# Mutations in a nanobody directed at the chloroplast ATP synthase epsilon chain

The surface covered by the nanobody on the chloroplastic ATP synthase epsilon chain was made up of β-strands, their adjoining loops and a stretch of helix near the C-terminus. It presented a mixture of hydrophobic, polar and charged side chains.

Target sequence: MSIHISIIAPDRTVWDANAEEVILPSSTGQLGILKGHAPLLTALDIGVMRVRVDRDWTPIVLLGGFAEIENDELTILVNGAEEASQIDRDQAQRDLEEMTVKFNEATTNKERIEATQNLRKARARLQAVSA

Starting nanobody: EVQLQASGGGLVQAGGSLRLSCAASGSFSGRLLWAWYRQSPGKERELVAKSYGTWTRYADSVKGRFTISNDAAKNTVDLQMNSLKPEDTAVYYCNAIILGSDGSGNYAIDVWGQGTQVTVSS

Modelled complex:
Amino acid sequence: MSIHISIIAPDRTVWDANAEEVILPSSTGQLGILKGHAPLLTALDIGVMRVRVDRDWTPIVLLGGFAEIENDELTILVNGAEEASQIDRDQAQRDLEEMTVKFNEATTNKERIEATQNLRKARARLQAVSA
Amino acid sequence: EVQLQASGGGLVQAGGSLRLSCAASGSFSGRLLWAWYRQSPGKERELVAKSYGTWTRYADSVKGRFTISNDAAKNTVDLQMNSLKPEDTAVYYCNAIILGSDGSGNYAIDVWGQGTQVTVSS
Repeated sequence: MSIHISIIAPDRTVWDANAEEVILPSSTGQLGILKGHAPLLTALDIGVMRVRVDRDWTPIVLLGGFAEIENDELTILVNGAEEASQIDRDQAQRDLEEMTVKFNEATTNKERIEATQNLRKARARLQAVSA
Repeated sequence: EVQLQASGGGLVQAGGSLRLSCAASGSFSGRLLWAWYRQSPGKERELVAKSYGTWTRYADSVKGRFTISNDAAKNTVDLQMNSLKPEDTAVYYCNAIILGSDGSGNYAIDVWGQGTQVTVSS
């Protein structure tokens, strides 16, 4: 049983592979996709996508985007993506601590929006290397 | 609020060509996932082509004949339709999904333009 996955950034194809299961950070919550999934279009949050081949899960950080599933073809359009293998755990932990401080210090609406996005990215990056 | 304006439709003989254009106007930020759909009388609306950055996807019925392209600086999408057939007669709709973000999270806004008639005579 497999799904064909394409992760597309505006300037390149980031990932192209077959998988048996995918968990997406949908805007409405975690979304699980297996072969035979009904057609769906959904927005994606900043978060961790997880892709399973056999028993192995691969975490991929997505910086928001959009997912479409149809006929076992999963197309993911992203603003950016980062494989967990490219993330240093200690740096991710330090980044999260720094972004938490900036979030707590934000006072303007612009600062709050920026800090929230940065905090979500930092959390996702740490989650991706902590599994 | 975002509005889409489509243009370029009309009457053309079989074998001919038309170029449809669609422009997004209004205040927004983020990237656009563009699409063209079409609807013939008595049929459901169907996908013709999608475009995101350099990525494209086409319906099998138009592959090799139609080309979708976008211009991010102008916020426009075009559909070049070559080797037109009477079966391509339909109302064509441009569609954009705005992929944006705010402090509450990411969101997608689905926007549709008015249809433009394409008629291909035999």

Residues are numbered sequentially along each chain, not by an antibody scheme. All structures and effects were computed rather than measured, each effect reflecting how a prediction model rated the interface. Every mutant was made from, and compared with, the best design up to that point, called the working design. Initially this was the starting nanobody, which the model could not place on the target with confidence.

## K50->A/Y52->L/G103->L

Combining K50->A/Y52->L in CDR2 with G103->L in CDR3 made the nanobody less likely to bind, by the model. The mutations removed a positive charge and an aromatic ring and gave a flexible loop position a bulky side chain. Neither design had a reliable placement, so contacts could not explain the decline.

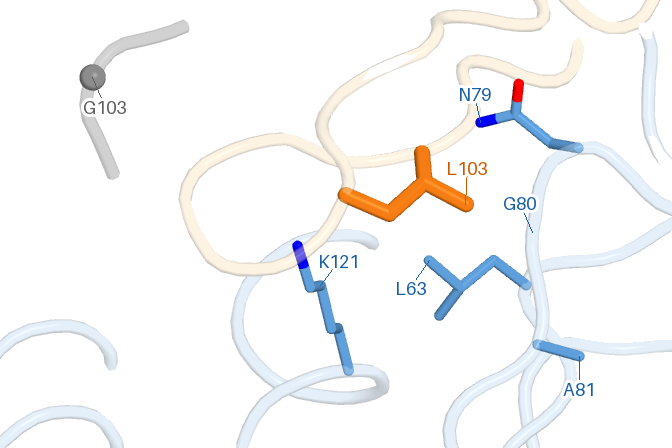
G103->L near target L63, N79 and K121, with the old binder laid onto the new pose, the old side chain in gray, the new one in orange and target residues in blue. Only one of the repeated predictions is pictured each time, with dashes for its possible hydrogen bonds; only those that persist from model to model count as bonds in the text.

## L99->I

The CDR3 mutation L99->I left the predicted likelihood of binding about the same. It moved the branch of the side chain closer to the backbone while preserving size and hydrophobicity. The binding mode remained uncertain, and leucine was retained.

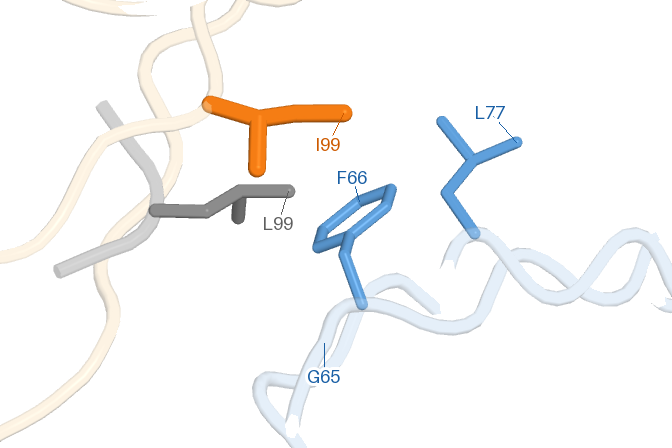
L99->I beside target G65, F66 and L77.

## Y52->F

With Y52->F in CDR2, the model found binding about as likely as before. Phenylalanine kept the ring but lacked the hydroxyl. Without a dependable complex for either design, this said little about the value of that hydroxyl, and the mutation was not adopted.

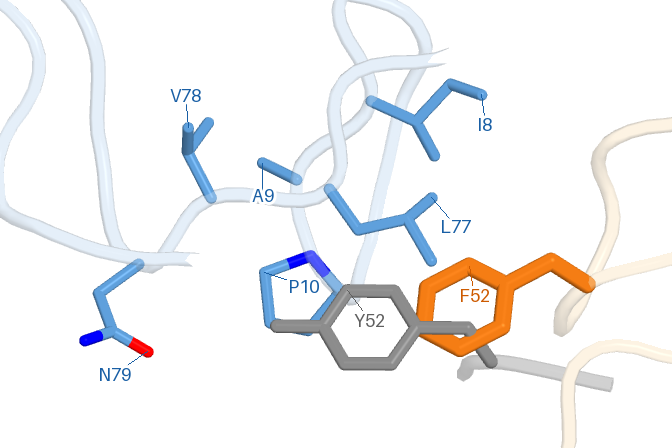
Y52->F among target I8, P10, L77 and V78.

## I97->L

I97->L, in CDR3, made no appreciable difference to the modelled chance of binding. Exchanging one aliphatic side chain for its isomer left the nanobody's position unresolved, and the starting sequence remained the working design.

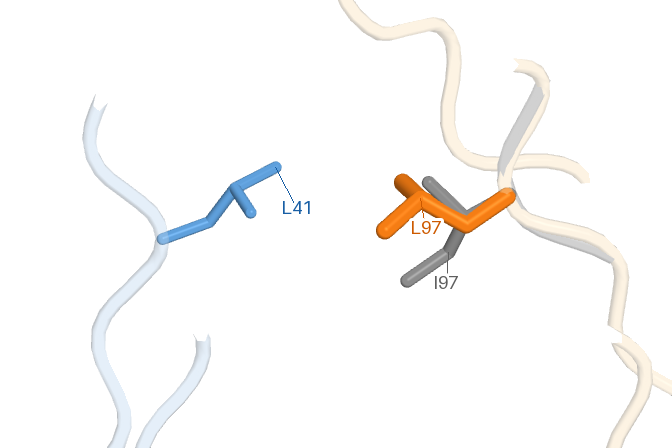
I97->L near target L41, with the old binder laid onto the new pose.

## N106->Y

The CDR3 mutant N106->Y was far more likely to bind, according to the model. The nanobody now had a defined placement, in which Y106 lay against target L44, D45, I46 and G64 and formed a backbone hydrogen bond to D45. A broad aromatic ring could plausibly cover this junction of strand and loops better than a small, polar asparagine. The mutant became the working design.

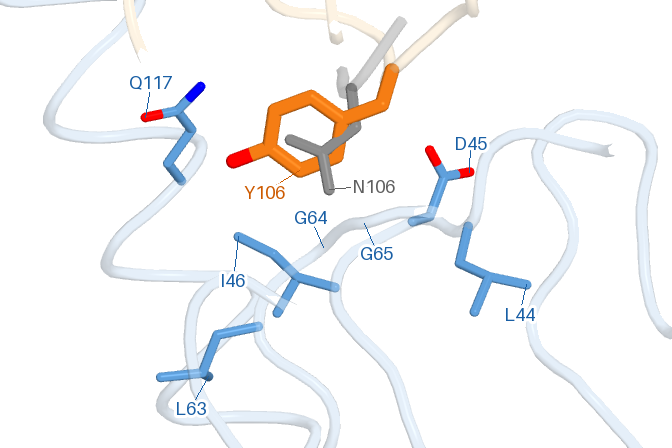
N106->Y with target L44, D45, I46, G64 and Q117.

## R31->K

R31->K in CDR1 lowered the predicted likelihood of binding. Lysine rested on target P10 just as arginine had, but in CDR3 the hydrogen bond from binder S101 to target Q117 disappeared. That loss may have contributed, although the local contacts did not reveal why a charge-preserving exchange should cause it. The mutant was set aside.

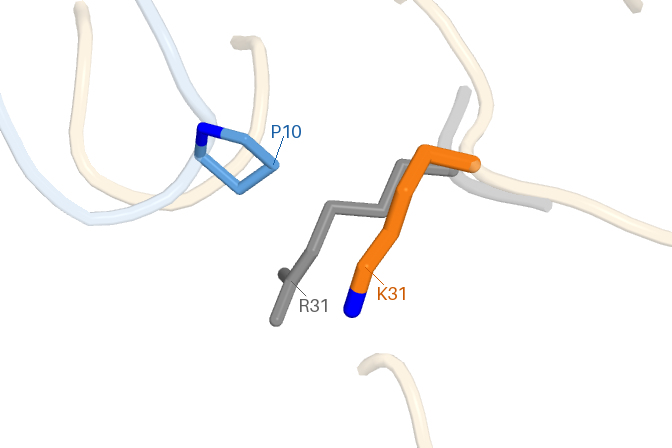
R31->K next to target P10.

## R31->K/I97->W/G103->S

The triple mutant R31->K/I97->W/G103->S was more likely to bind, by the model. Binder position 31 stayed against target P10, and W97 met the same target L41 and F66 as isoleucine had, now with a large indole suited to that hydrophobic surface. Where binder G103 had only grazed I113, T116 and R120 on the target helix, S103 made a backbone hydrogen bond to R120.

Since R31->K alone had been unfavorable, the gain probably came from one or both CDR3 mutations, which this mutant could not separate. All three were carried forward alongside Y106.

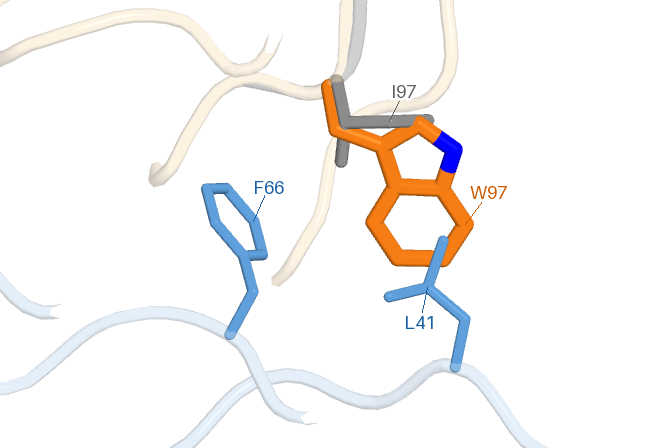
I97->W against target L41 and F66.

## I98->P

Introducing I98->P into CDR3 made predicted binding far less likely. Isoleucine had made only glancing contact with target F66, yet with proline the model could no longer settle on a complex. Proline restricts the backbone and lacks an amide hydrogen, so it may have distorted the segment that presented binder W97 and L99. The working design kept I98.

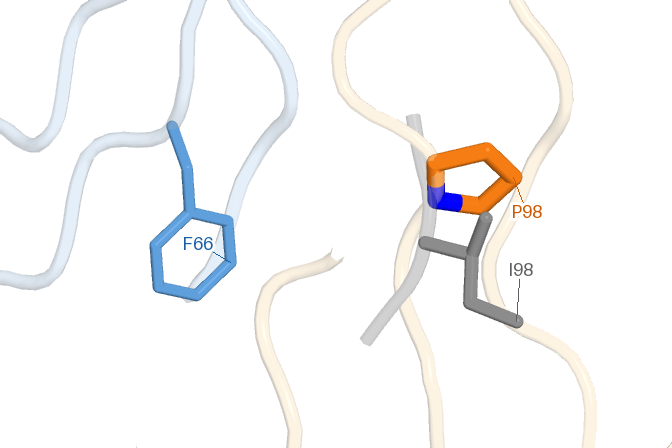
I98->P near target F66.

## S101->R

The CDR3 mutant S101->R was, in the model, about as likely to bind as the working design. Arginine preserved serine's hydrogen bond to target Q117 and added packing against I113 and Q117, but binder S103 lost its backbone hydrogen bond to target R120. Gain and loss along the helix may have cancelled, and serine stayed.

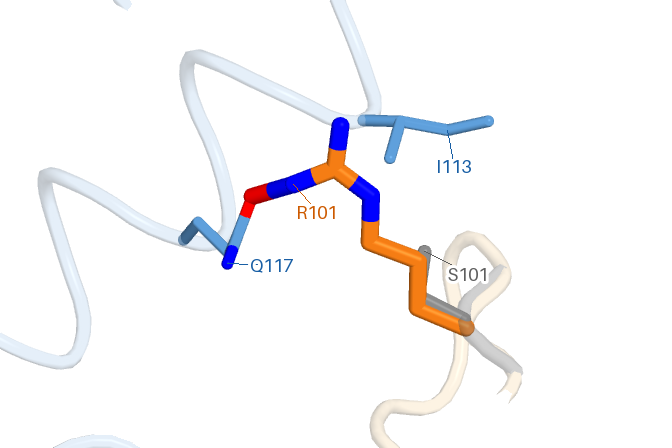
S101->R beside target I113 and Q117.

## L99->H

By the model's estimate, L99->H made binding less likely. Leucine had lain across target G64, G65 and F66, whereas histidine reached only G65 and F66. A new contact between binder Y52 and target F66 did not make up the difference. This patch of glycines and phenylalanine seemed to suit an aliphatic side chain better than a polar ring, and L99 was kept.

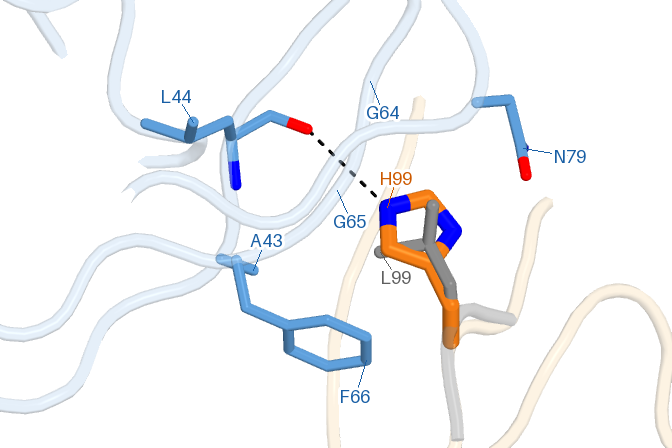
L99->H with target G64, G65, F66 and their neighbours.

## I109->Y

I109->Y in CDR3 raised the modelled likelihood of binding. Neither residue made a persistent contact with the target, but elsewhere binder Y52 gained packing against target F66, and binder A108 against target A43 and F66. The benefit was therefore probably indirect, perhaps arising from a change in how CDR3 was supported. Y109 joined the working design.

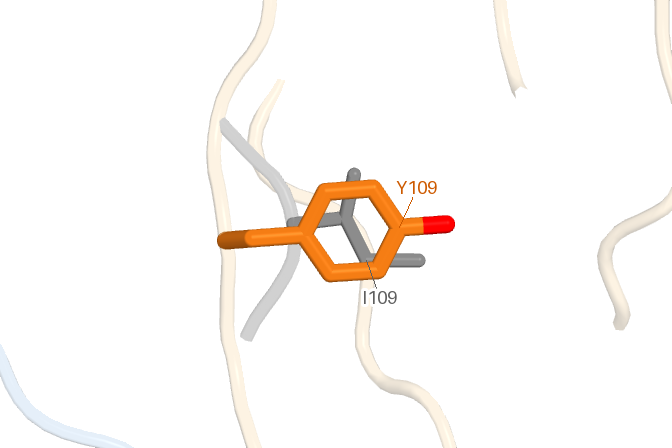
I109->Y, with no target residue close enough to be drawn.

## R57->Y/Y106->L/Y107->N

With R57->Y/Y106->L/Y107->N, the nanobody was far less likely to bind, by the model, and lost its reliable placement. In CDR2, R57 had formed a salt bridge with target E68, which neutral tyrosine could not reproduce. In CDR3, Y106 had hydrogen-bonded to target D45 and packed against D45, I46, G64 and Q117, while binder Y107 had merely brushed target A43. Losing a charge pair and an aromatic contact together was a plausible cause, but no single mutation could be blamed. None was retained.

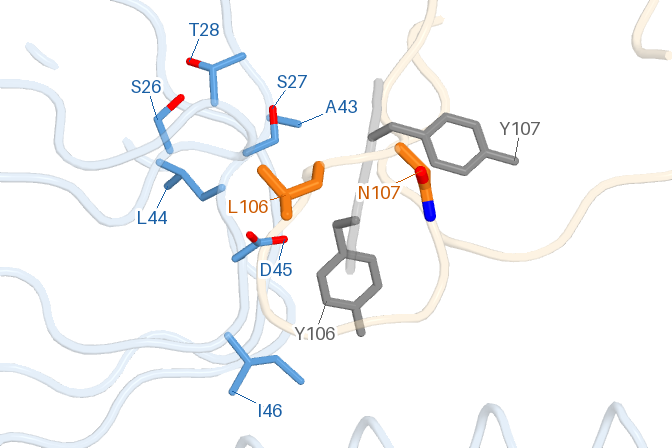
Y106->L/Y107->N near target S27, A43, D45 and I46, with the mutant laid onto the earlier design's pose.

## G53->E/T54->A/R57->Y

The model judged the CDR2 mutant G53->E/T54->A/R57->Y much less likely to bind. Previously, binder G53 had lightly touched target P10, T54 had hydrogen-bonded to that proline's backbone, including through its own main chain, and R57 had paired with target E68. The mutant docked differently, with none of the new residues in steady contact. Crowding at position 53, loss of the threonine hydroxyl and loss of the salt bridge could each have contributed. The working design was unchanged.

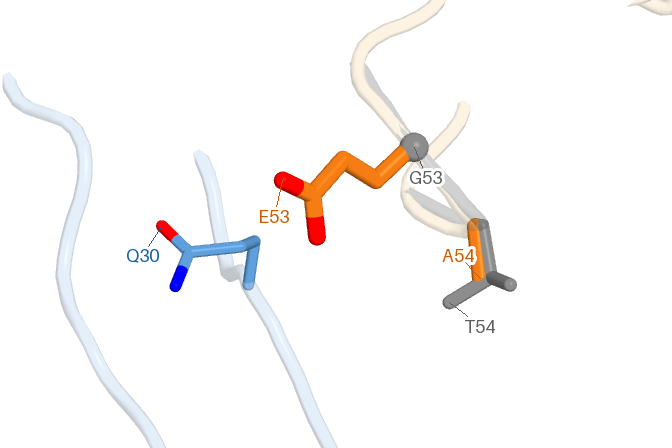
G53->E/T54->A near target Q30, with the old binder laid onto the new pose.

## W97->I

The reversion W97->I sharply reduced the predicted chance of binding. Isoleucine still touched target F66 but no longer reached L41. Contacts from binder Y52 to target F66, binder Y106 to target Q117 and binder A108 to target A43 also vanished. This isolated tryptophan as important in the working design, where its bulk appeared both to span the hydrophobic patch and to help seat other residues. W97 was kept.

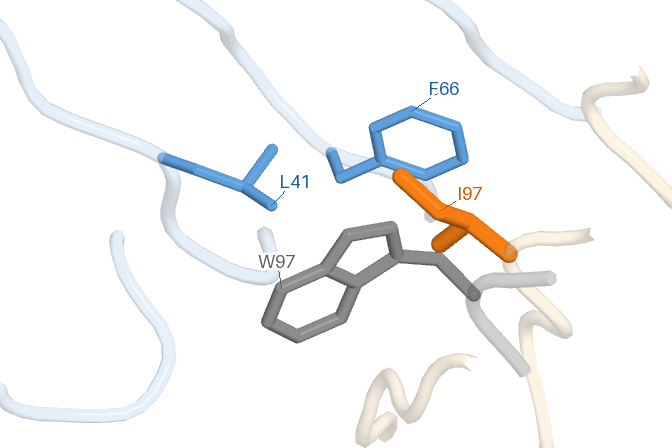
W97->I beside target L41 and F66.

## Y52->T

Y52->T left the nanobody far less likely to bind in the model's assessment. Tyrosine had nestled among target P10, F66, L77 and V78 and hydrogen-bonded to the backbone of V78; with threonine, no trustworthy complex emerged. Although threonine also carries a hydroxyl, it was presumably too short to fill the space occupied by the ring. Tyrosine remained.

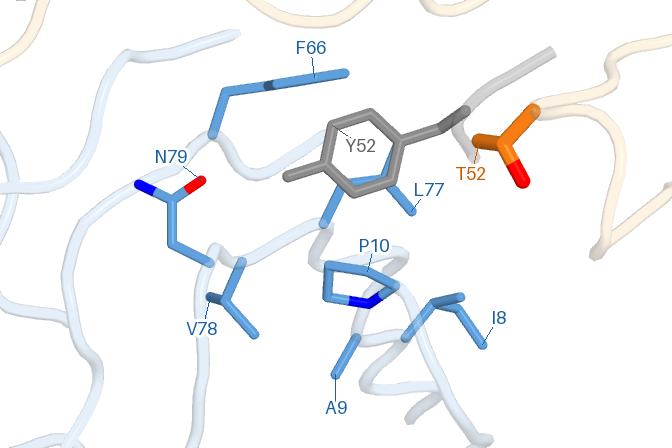
Y52->T among target P10, F66, L77 and V78.

## G53->S

Binding became much less likely, by the model, with G53->S. Serine turned glycine's faint contact with target P10 into a hydrogen bond to its backbone. However, the adjacent binder Y52 lost its packing against target P10 and V78, as well as its hydrogen bond to V78. Even a small side chain, or the loss of glycine's backbone freedom, apparently displaced a more valuable neighbour. The mutation was discarded.

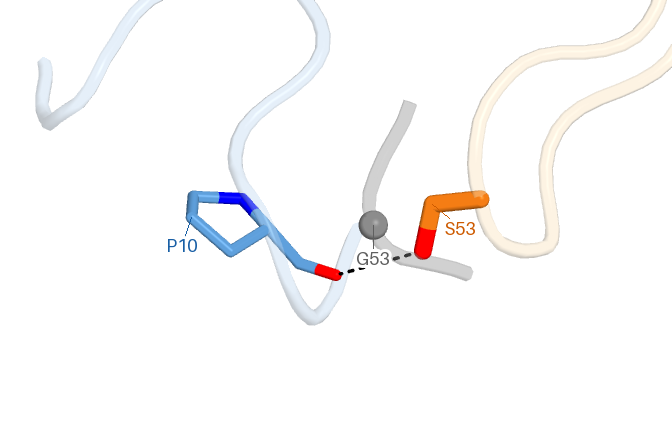
G53->S next to target P10.

## Y106->L

On its own, Y106->L made predicted binding less likely. Leucine kept the backbone hydrogen bond and packing with target D45 but lost I46, G64 and Q117, and binder S104 lost its backbone hydrogen bond to target R120. Tyrosine's reach thus seemed to matter beyond simple hydrophobicity. The decline was milder than for R57->Y/Y106->L/Y107->N, suggesting that the other mutations there had added to the damage. Y106 was retained.

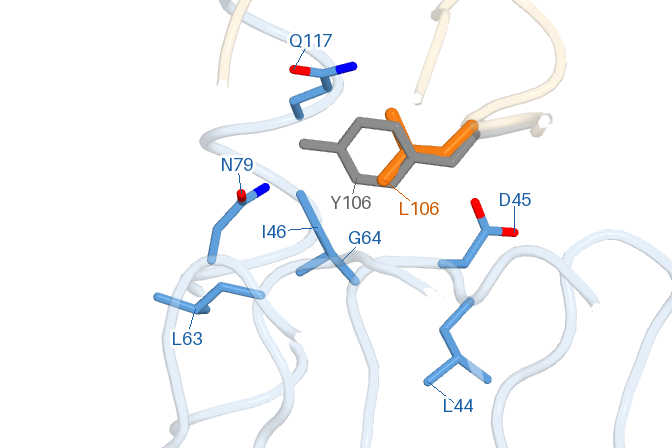
Y106->L with target D45, I46, G64 and Q117.

## The final design

The best design overall carried R31->K/I97->W/G103->S/N106->Y/I109->Y. By the model, it was far more likely to bind than the starting nanobody, and its interface was predicted with confidence.

Final sequence: EVQLQASGGGLVQAGGSLRLSCAASGSFSGKLLWAWYRQSPGKERELVAKSYGTWTRYADSVKGRFTISNDAAKNTVDLQMNSLKPEDTAVYYCNAWILGSDSSGYYAYDVWGQGTQVTVSS

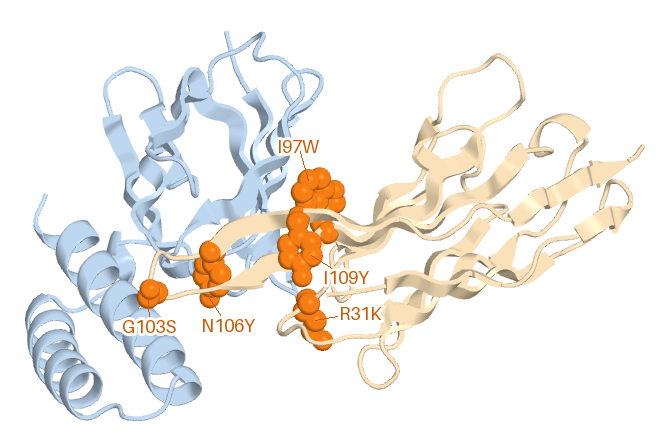
The whole final complex, with the target in pale blue, the binder in pale orange and the side chains that differ from the start as orange spheres.

## What the predictions favored

The predictions favored hydrophobic coverage of target L41, F66 and L77 and the surrounding surface. Binder aromatics were central: tryptophan at 97 over target L41 and F66, tyrosine at 106 reaching from target D45 and I46 to G64 and Q117, and tyrosine at 52 between target P10 and V78. Leucine was preferred to histidine at binder position 99, and tyrosine at 109 appeared to help indirectly. Binder L33, W55 and A108 extended the nonpolar contact but were never mutated.

Polar interactions surrounded this core. Binder K50 and R57 offered positive charges to target E68, and binder T54 hydrogen-bonded to the backbone of target P10. The CDR3 serines at 101, 103 and 104 engaged target Q117 and R120. The individual worth of these interactions was not established, although position 101 tolerated arginine.

The model disfavored smaller, nonaromatic side chains at binder positions 52, 97 and 106, proline at 98 and replacement of glycine at 53. Lysine at 31 was also unfavorable alone, despite its presence in the final sequence. Overall, the predictions favored large aromatic side chains on the target's hydrophobic surface, with the neighbouring residues that appeared to position them left intact.